# Tuning an antibody against a Clostridium rhodanese domain-containing protein

The target is a rhodanese domain-containing protein from Clostridium: MSMGKISAEELRRKMDGNEKLVILDLRDEQAYREGHIEGAILISLSDISHDIEDIVQNKDETVCVYCYSGNKSARAAMMLEYLDYSNVCDLGGITNWSYDLKK

The starting antibody Fv, with heavy and light chains each numbered sequentially: VH: EVQLVQSGAEVKKPGSSVKVSCKASGGIFIFSLISWVRQAPGQGLEWMGVIHLLDEDINYAQKFQGRVTITADESTSTAYMELSSLRSEDTAVYYCAREPTAKGSAISWGQGTLVTVSS VL: NFMLTQPHSVSESPGKTVTISCTRSSGSIRSNPVQWYQQRPGSAPTTVIYENNKRPSGVPDRFSGSIDSSSNSASLTISGLKTEDEADYYCQSYDRSTYAVVFGGGTKLTVL

This is the structural model for those sequences.
Amino acid sequence: MSMGKISAEELRRKMDGNEKLVILDLRDEQAYREGHIEGAILISLSDISHDIEDIVQNKDETVCVYCYSGNKSARAAMMLEYLDYSNVCDLGGITNWSYDLKK
Amino acid sequence: EVQLVQSGAEVKKPGSSVKVSCKASGGIFIFSLISWVRQAPGQGLEWMGVIHLLDEDINYAQKFQGRVTITADESTSTAYMELSSLRSEDTAVYYCAREPTAKGSAISWGQGTLVTVSS
Amino acid sequence: NFMLTQPHSVSESPGKTVTISCTRSSGSIRSNPVQWYQQRPGSAPTTVIYENNKRPSGVPDRFSGSIDSSSNSASLTISGLKTEDEADYYCQSYDRSTYAVVFGGGTKLTVL
Repeated sequence: MSMGKISAEELRRKMDGNEKLVILDLRDEQAYREGHIEGAILISLSDISHDIEDIVQNKDETVCVYCYSGNKSARAAMMLEYLDYSNVCDLGGITNWSYDLKK
Repeated sequence: EVQLVQSGAEVKKPGSSVKVSCKASGGIFIFSLISWVRQAPGQGLEWMGVIHLLDEDINYAQKFQGRVTITADESTSTAYMELSSLRSEDTAVYYCAREPTAKGSAISWGQGTLVTVSS
Repeated sequence: NFMLTQPHSVSESPGKTVTISCTRSSGSIRSNPVQWYQQRPGSAPTTVIYENNKRPSGVPDRFSGSIDSSSNSASLTISGLKTEDEADYYCQSYDRSTYAVVFGGGTKLTVL
């Protein structure tokens, strides 16, 4: 349950309900500037193992990840689980997101 | 603890190619940087290249660019190094070494593979 | 690209302390973590220090690593020298932005 896919509808519901969560955008900086999920933090897959503990210090906090097409987000979820993050959600690709994006 | 087991010794003729395997166990394979390092008789360690499995990125030492190919097979947790156009000065012990992507673990070394290039 | 320079050889008596230096030619020694490997004759290298000063499980606490910014170097210190410490020692660093791996030239430690 804590590790697995999350639908866009479930993520939207969490955001609308003001649940405490962190959203990670694994795309490049240009894609992020062109549109990202509200509140998402840009971080590359290669930076997660080195930087995530500084960004999300509470390992029980919900961390949702997405990328362009879903491949990198699945790997990110595996790495976060390996680093003992207990509540990781994989949205997959941003193409799964049917709601507004921020610029 | 990750363990690395390499393929066996090989004797090759000049001009041929060799492909050495390095099978990892005891970790999550894609959370690895796998380097290939060789050591000619009586000499120091010479880095040949590295594959960053998480990013699928490869970097070769300039000396070996064009002759070395590093690959990996995630389904078998095995990395490979192929060296082509062999010459006698390529006679060496070839090692794989694994650095974890996550902090907190030491680098592991394979046992080495002797490649002898002779006519 | 940077080089790591080690002395070619060092020697010291059993029970004494030896320090092997590893000097970085450009950029800061602190920019990337330094590893130390021990290689006995006929054997694969093994890690004795990683991330500048950490010891893997099974490595005695008489092995220690340090970094000195003023000399831009790393050091491996072996106290209470034993005859089994006689080996070649290599330092190594890593540039994560290019994934380049740099080895020192190696130091032969003789325990007399």

All structures and binding effects described here are computed predictions, not laboratory measurements.

## Charged contacts in CDR-H2 and CDR-L3

The first variant combines E to Y at heavy position 56 with R to N at light position 96, and is expected to bind about as well as the start. Heavy E56 forms a salt bridge with target R75, while light R96 rests against target H50 and hydrogen bonds to it. Neither replacement keeps a steady contact, suggesting that these polar interactions add little net benefit. The start remains the incumbent, the best design so far.

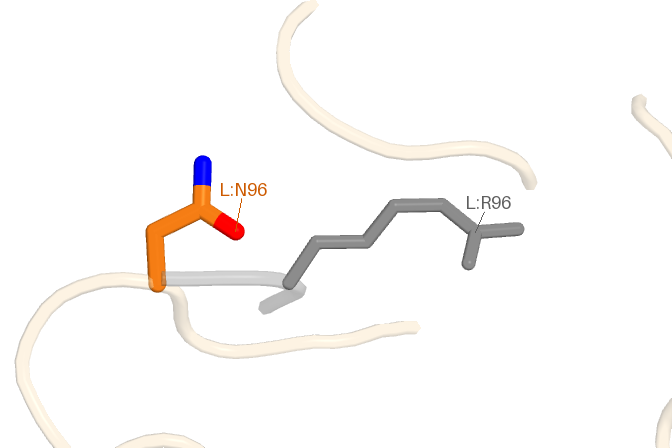
Light R to N at position 96, with the old binder overlaid on the new pose: old side chain gray, new orange, and no target residues (blue in other close-ups) near enough to draw. Here and below, any dashes link polar atoms that lie close in one sampled model; the text goes by what most predictions agree on, which may be fewer bonds.

## The aromatic ring in CDR-H1

Mutating F to S at heavy position 31 is expected to give a weaker binder. The phenylalanine lies against target M78, M79 and Y82, a hydrophobic patch on a helix. Small, polar serine probably cannot cover it, and the variant has no reliable predicted pose.

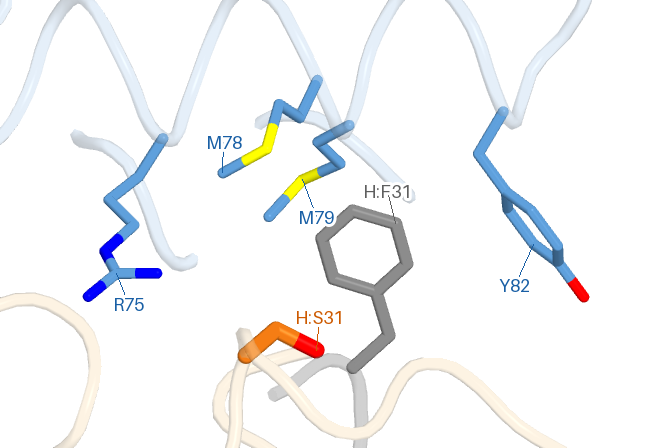
Heavy F to S at position 31, with target R75, M78, M79 and Y82.

With F to L at heavy position 31, the prediction is also a weaker binder. Leucine is hydrophobic, yet the pose is again uncertain, so this patch seems to need the size or flat face of the ring.

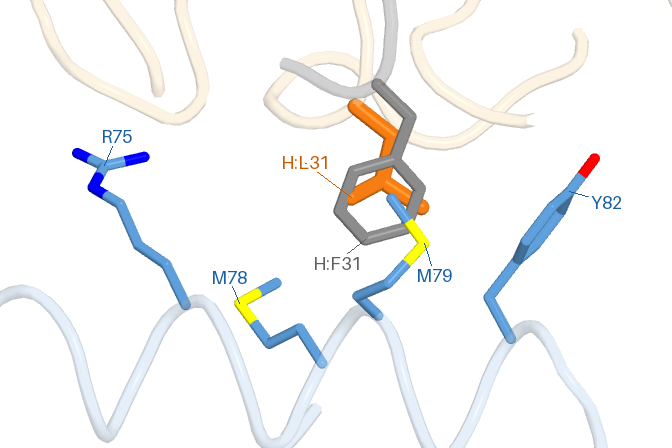
Heavy F to L at position 31, beside target R75, M78, M79 and Y82.

## The heavy loops around target R75 to Y82

A variant pairing E to R at heavy position 56 with T to L at heavy position 101 is expected to be a stronger binder, and becomes the incumbent. In CDR-H3, leucine loses threonine's backbone hydrogen bond to target S49 but keeps the contact with target M79, whose greasy side chain may suit it better. In CDR-H2, the salt bridge to target R75 gives way to neighbouring positive charges, normally a penalty. The contacts do not fully explain the gain, and neither mutation can be credited alone.

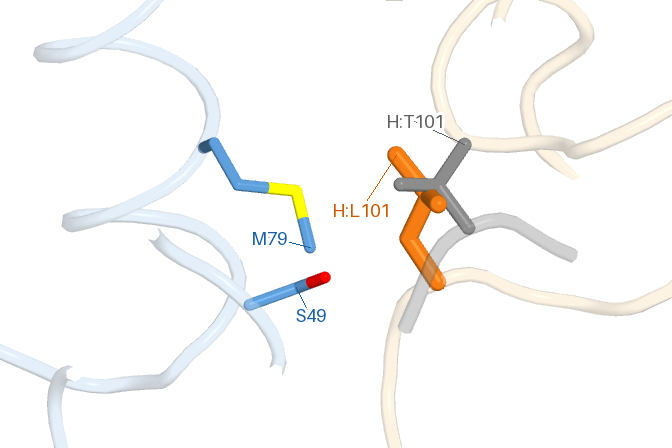
Heavy T to L at position 101, with target S49 and M79.

Changing A to Y at heavy position 102 leaves predicted binding about the same. Both side chains touch target Y82, and the larger ring finds no additional partner. The incumbent keeps its alanine.

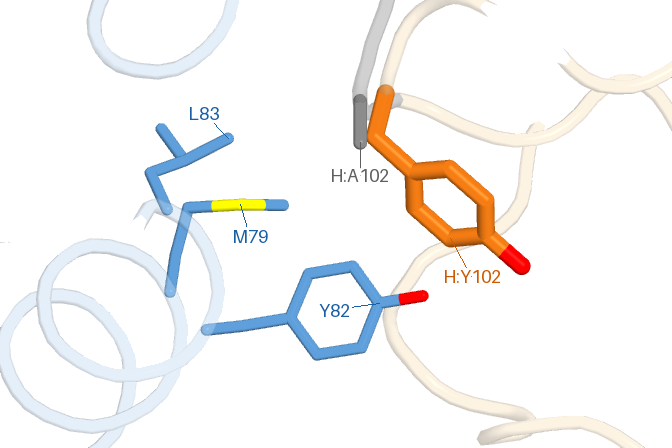
Heavy A to Y at position 102, near target M79, Y82 and L83.

I to E at heavy position 30 is expected to make a far weaker binder. This CDR-H1 isoleucine leans on target R75 and M78. Glutamate could in principle pair with the arginine, but no dependable pose emerges, suggesting that nonpolar packing matters more here.

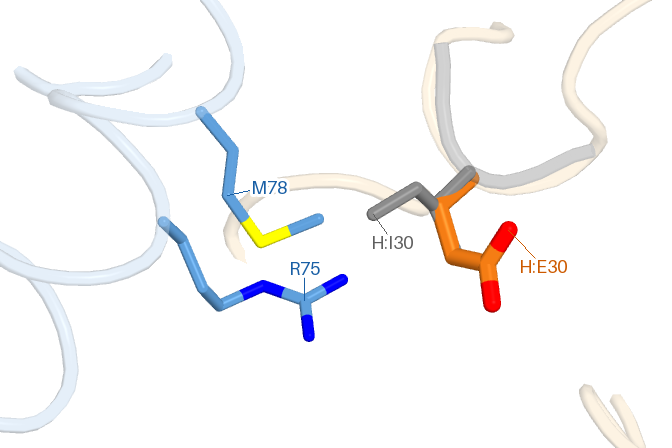
Heavy I to E at position 30, with target R75 and M78.

After L to W at heavy position 101, the expectation is a much weaker binder. Leucine sits against target M79, whereas the tryptophan variant cannot be placed with confidence. A site that accepts threonine and leucine may lack room for so large a ring system.

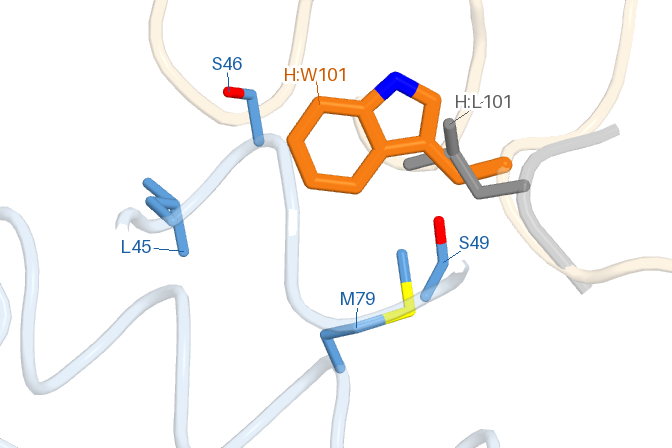
Heavy L to W at position 101, among target L45, S46, S49 and M79.

The mutation L to K at heavy position 54 is predicted to produce a far weaker binder. This CDR-H2 leucine nestles among target L45, R75 and M79, with a backbone hydrogen bond to R75. Lysine would probably bury a charge in that largely nonpolar space, and the pose becomes uncertain.

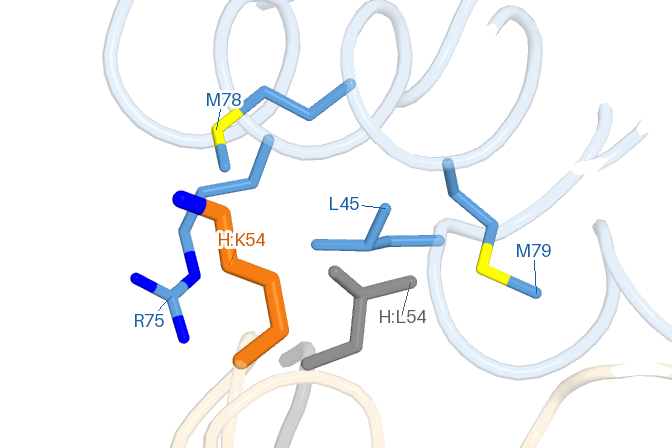
Heavy L to K at position 54, overlaid on the earlier design's pose, with target L45, R75, M78 and M79.

Together, I to L at heavy position 30 and L to V at heavy position 53 are expected to yield a weaker binder. Heavy L30 only grazes target R75 and M78, where isoleucine packs properly. Heavy V53 just brushes R75, without the backbone hydrogen bond of L53. Shape appears to matter even among hydrophobic residues, though either mutation could be responsible.

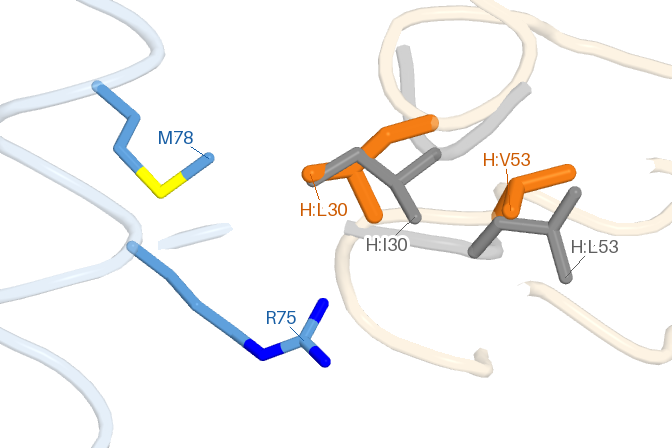
Heavy I to L at position 30 and L to V at position 53, with target R75 and M78.

Combining L to K at heavy position 53 with L to F at heavy position 54 gives what is expected to be a much weaker binder. Both leucines make backbone hydrogen bonds to target R75, and heavy L54 also reaches target L45 and M79. The variant has no trustworthy pose, which could reflect the new charge, the added bulk or both.

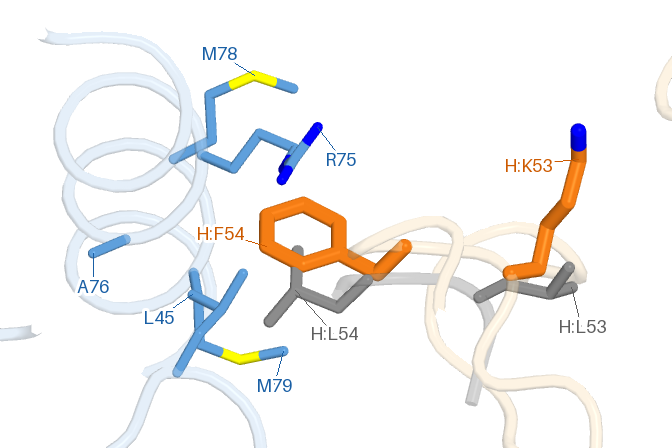
Heavy L to K at position 53 and L to F at position 54, with target L45, R75, A76, M78 and M79.

On the current incumbent, F to L at heavy position 31 is expected to be a far weaker binder. The ring still covers target M78, M79 and Y82, and without it the pose is unreliable. The mutations at heavy positions 56 and 101 apparently cannot compensate.

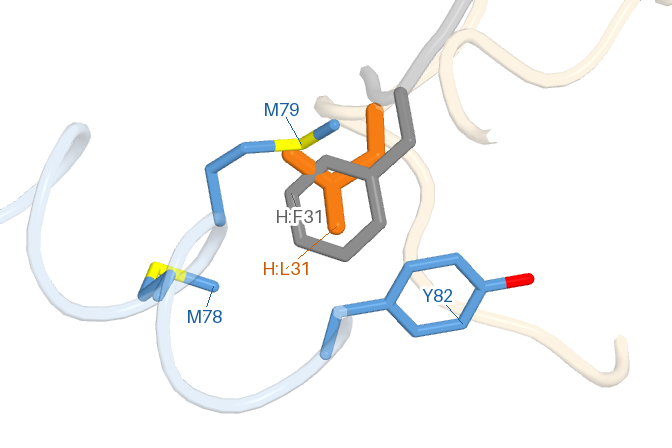
Heavy F to L at position 31, facing target M78, M79 and Y82.

For L to D at heavy position 54, a much weaker binder is predicted. Leucine's fit against target L45, R75 and M79 gives way to an unsettled pose, even though aspartate complements the arginine's charge. Since lysine also fares badly, this site probably needs a nonpolar side chain.

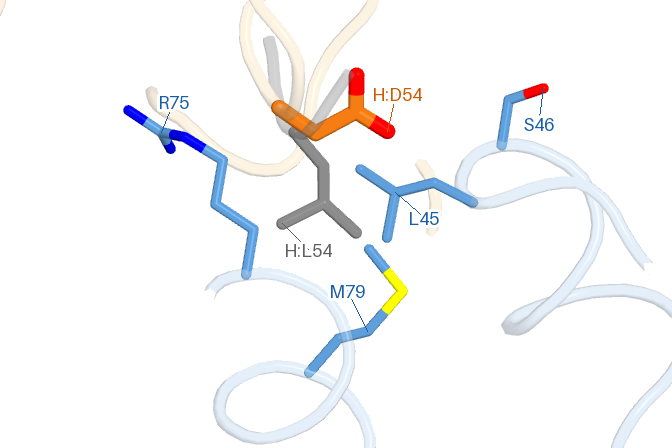
Heavy L to D at position 54, with target L45, S46, R75 and M79.

## The light chain edge

Y to M at light position 99 is expected to make a stronger binder, and this variant takes over as the incumbent. The CDR-L3 tyrosine only skims target D47, and methionine has no lasting target contact, so the contacts leave this gain unexplained.

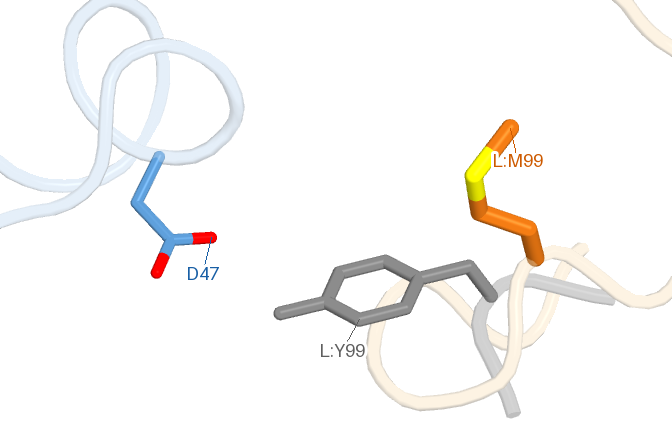
Light Y to M at position 99, near target D47.

## CDR-H1 and CDR-H2

With I to D at heavy position 30, the antibody is expected to be a far weaker binder. Isoleucine lies against target R75 and M78, but aspartate, like glutamate, leaves no convincing pose. Stripping water from an acid beside methionine may simply cost too much.

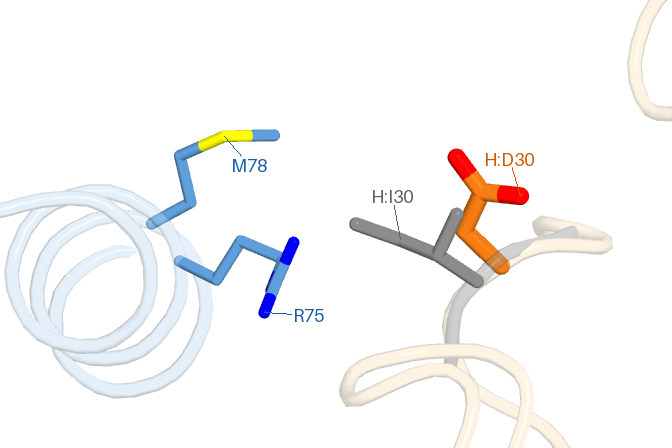
Heavy I to D at position 30, with target R75 and M78.

Mutating R to G at heavy position 56 is predicted to give a weaker binder. Glycine removes the positive charge near target R75 but makes no steady contact itself. Elsewhere, heavy I30 loses its packing against target R75 and M78, and heavy D55 loses a salt bridge to target K72. Glycine's flexibility may unsettle the loop and its neighbours.

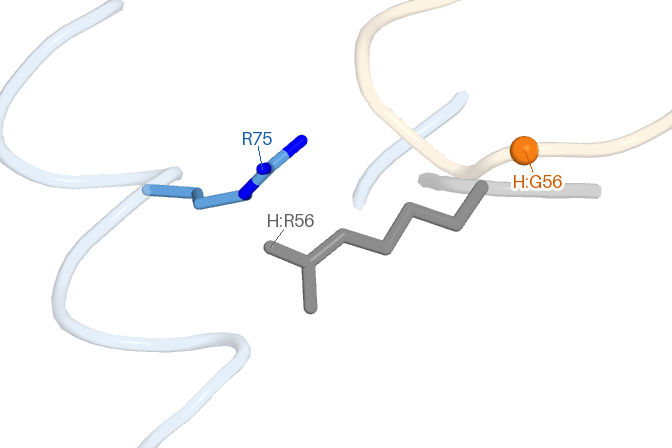
Heavy R to G at position 56, beside target R75.

The variant with D to S at heavy position 55 is expected to be a far stronger binder, and is the new incumbent. Serine keeps aspartate's contacts with target L45 and S46 while giving up the salt bridge to K72. A small neutral residue is plausibly easier to bury beside L45, and a salt bridge does not always repay the cost of removing a charge from water.

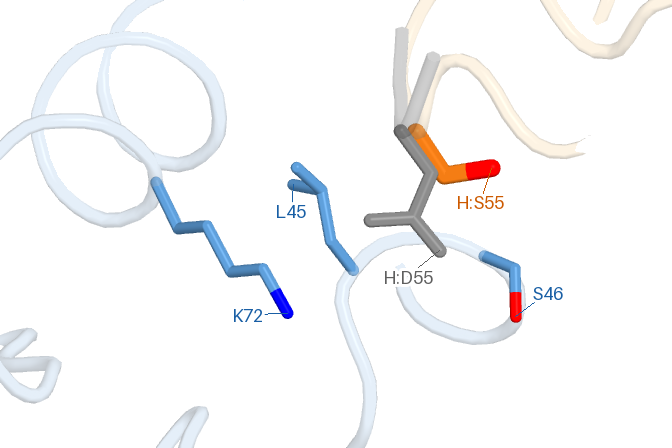
Heavy D to S at position 55, with target L45, S46 and K72.

H to S at heavy position 52 is expected to leave a much weaker binder. Histidine presses against target S46 and hydrogen bonds to its backbone. Serine holds neither contact, probably because it is too short, and heavy S55 loses its packing against S46 as well.

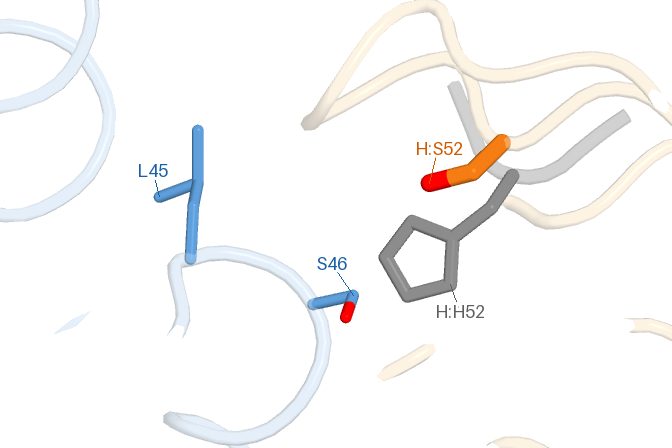
Heavy H to S at position 52, near target L45 and S46.

When F to S at heavy position 31 is made in this incumbent, the prediction is a far weaker binder. Serine still touches target M79 and Y82 but no longer reaches M78, which supports the idea that the ring's value lies in spanning the whole patch.

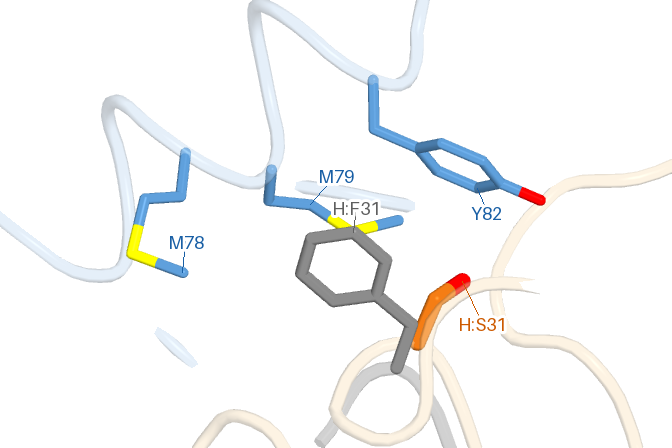
Heavy F to S at position 31, with target M78, M79 and Y82.

## The whole interface

The best design carries D to S at heavy position 55, E to R at heavy position 56, T to L at heavy position 101 and Y to M at light position 99. It is expected to be a far stronger binder than the start, and its interface is predicted with confidence.

Its sequence: VH: EVQLVQSGAEVKKPGSSVKVSCKASGGIFIFSLISWVRQAPGQGLEWMGVIHLLSRDINYAQKFQGRVTITADESTSTAYMELSSLRSEDTAVYYCAREPLAKGSAISWGQGTLVTVSS VL: NFMLTQPHSVSESPGKTVTISCTRSSGSIRSNPVQWYQQRPGSAPTTVIYENNKRPSGVPDRFSGSIDSSSNSASLTISGLKTEDEADYYCQSYDRSTMAVVFGGGTKLTVL

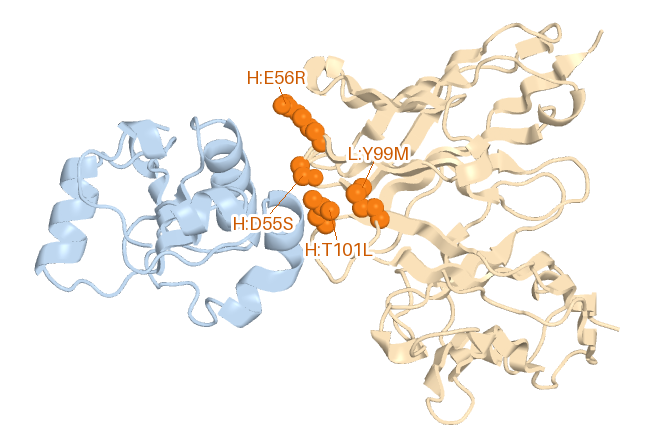
The final complex, with the target pale blue, the binder pale orange and side chains that differ from the start as orange spheres.

## What this target wants from a binder

The predictions favor closely fitted hydrophobic side chains against the target's helices: aromatic heavy F31 across target M78, M79 and Y82, heavy I30 against M78, and heavy L54 among L45, R75 and M79. Beside this core, they favor heavy H52 reaching the backbone of target S46, and a small neutral serine at heavy position 55.

Heavy R56 and L101 are favored as a pair, although L101 is not among the final design's steady contacts. Light M99 is favored for reasons the contacts do not reveal. Salt bridges remain from heavy E74 to target R75 and from light R96 to target D47 and D51, but no variant isolates their worth, and others are lost without a predicted net penalty.

The predictions argue against acids at heavy positions 30 and 55, either charge at 54, smaller side chains at 31 and 52, glycine at 56 and tryptophan at 101. On this surface, they reward shape and nonpolar fit more consistently than matching charges.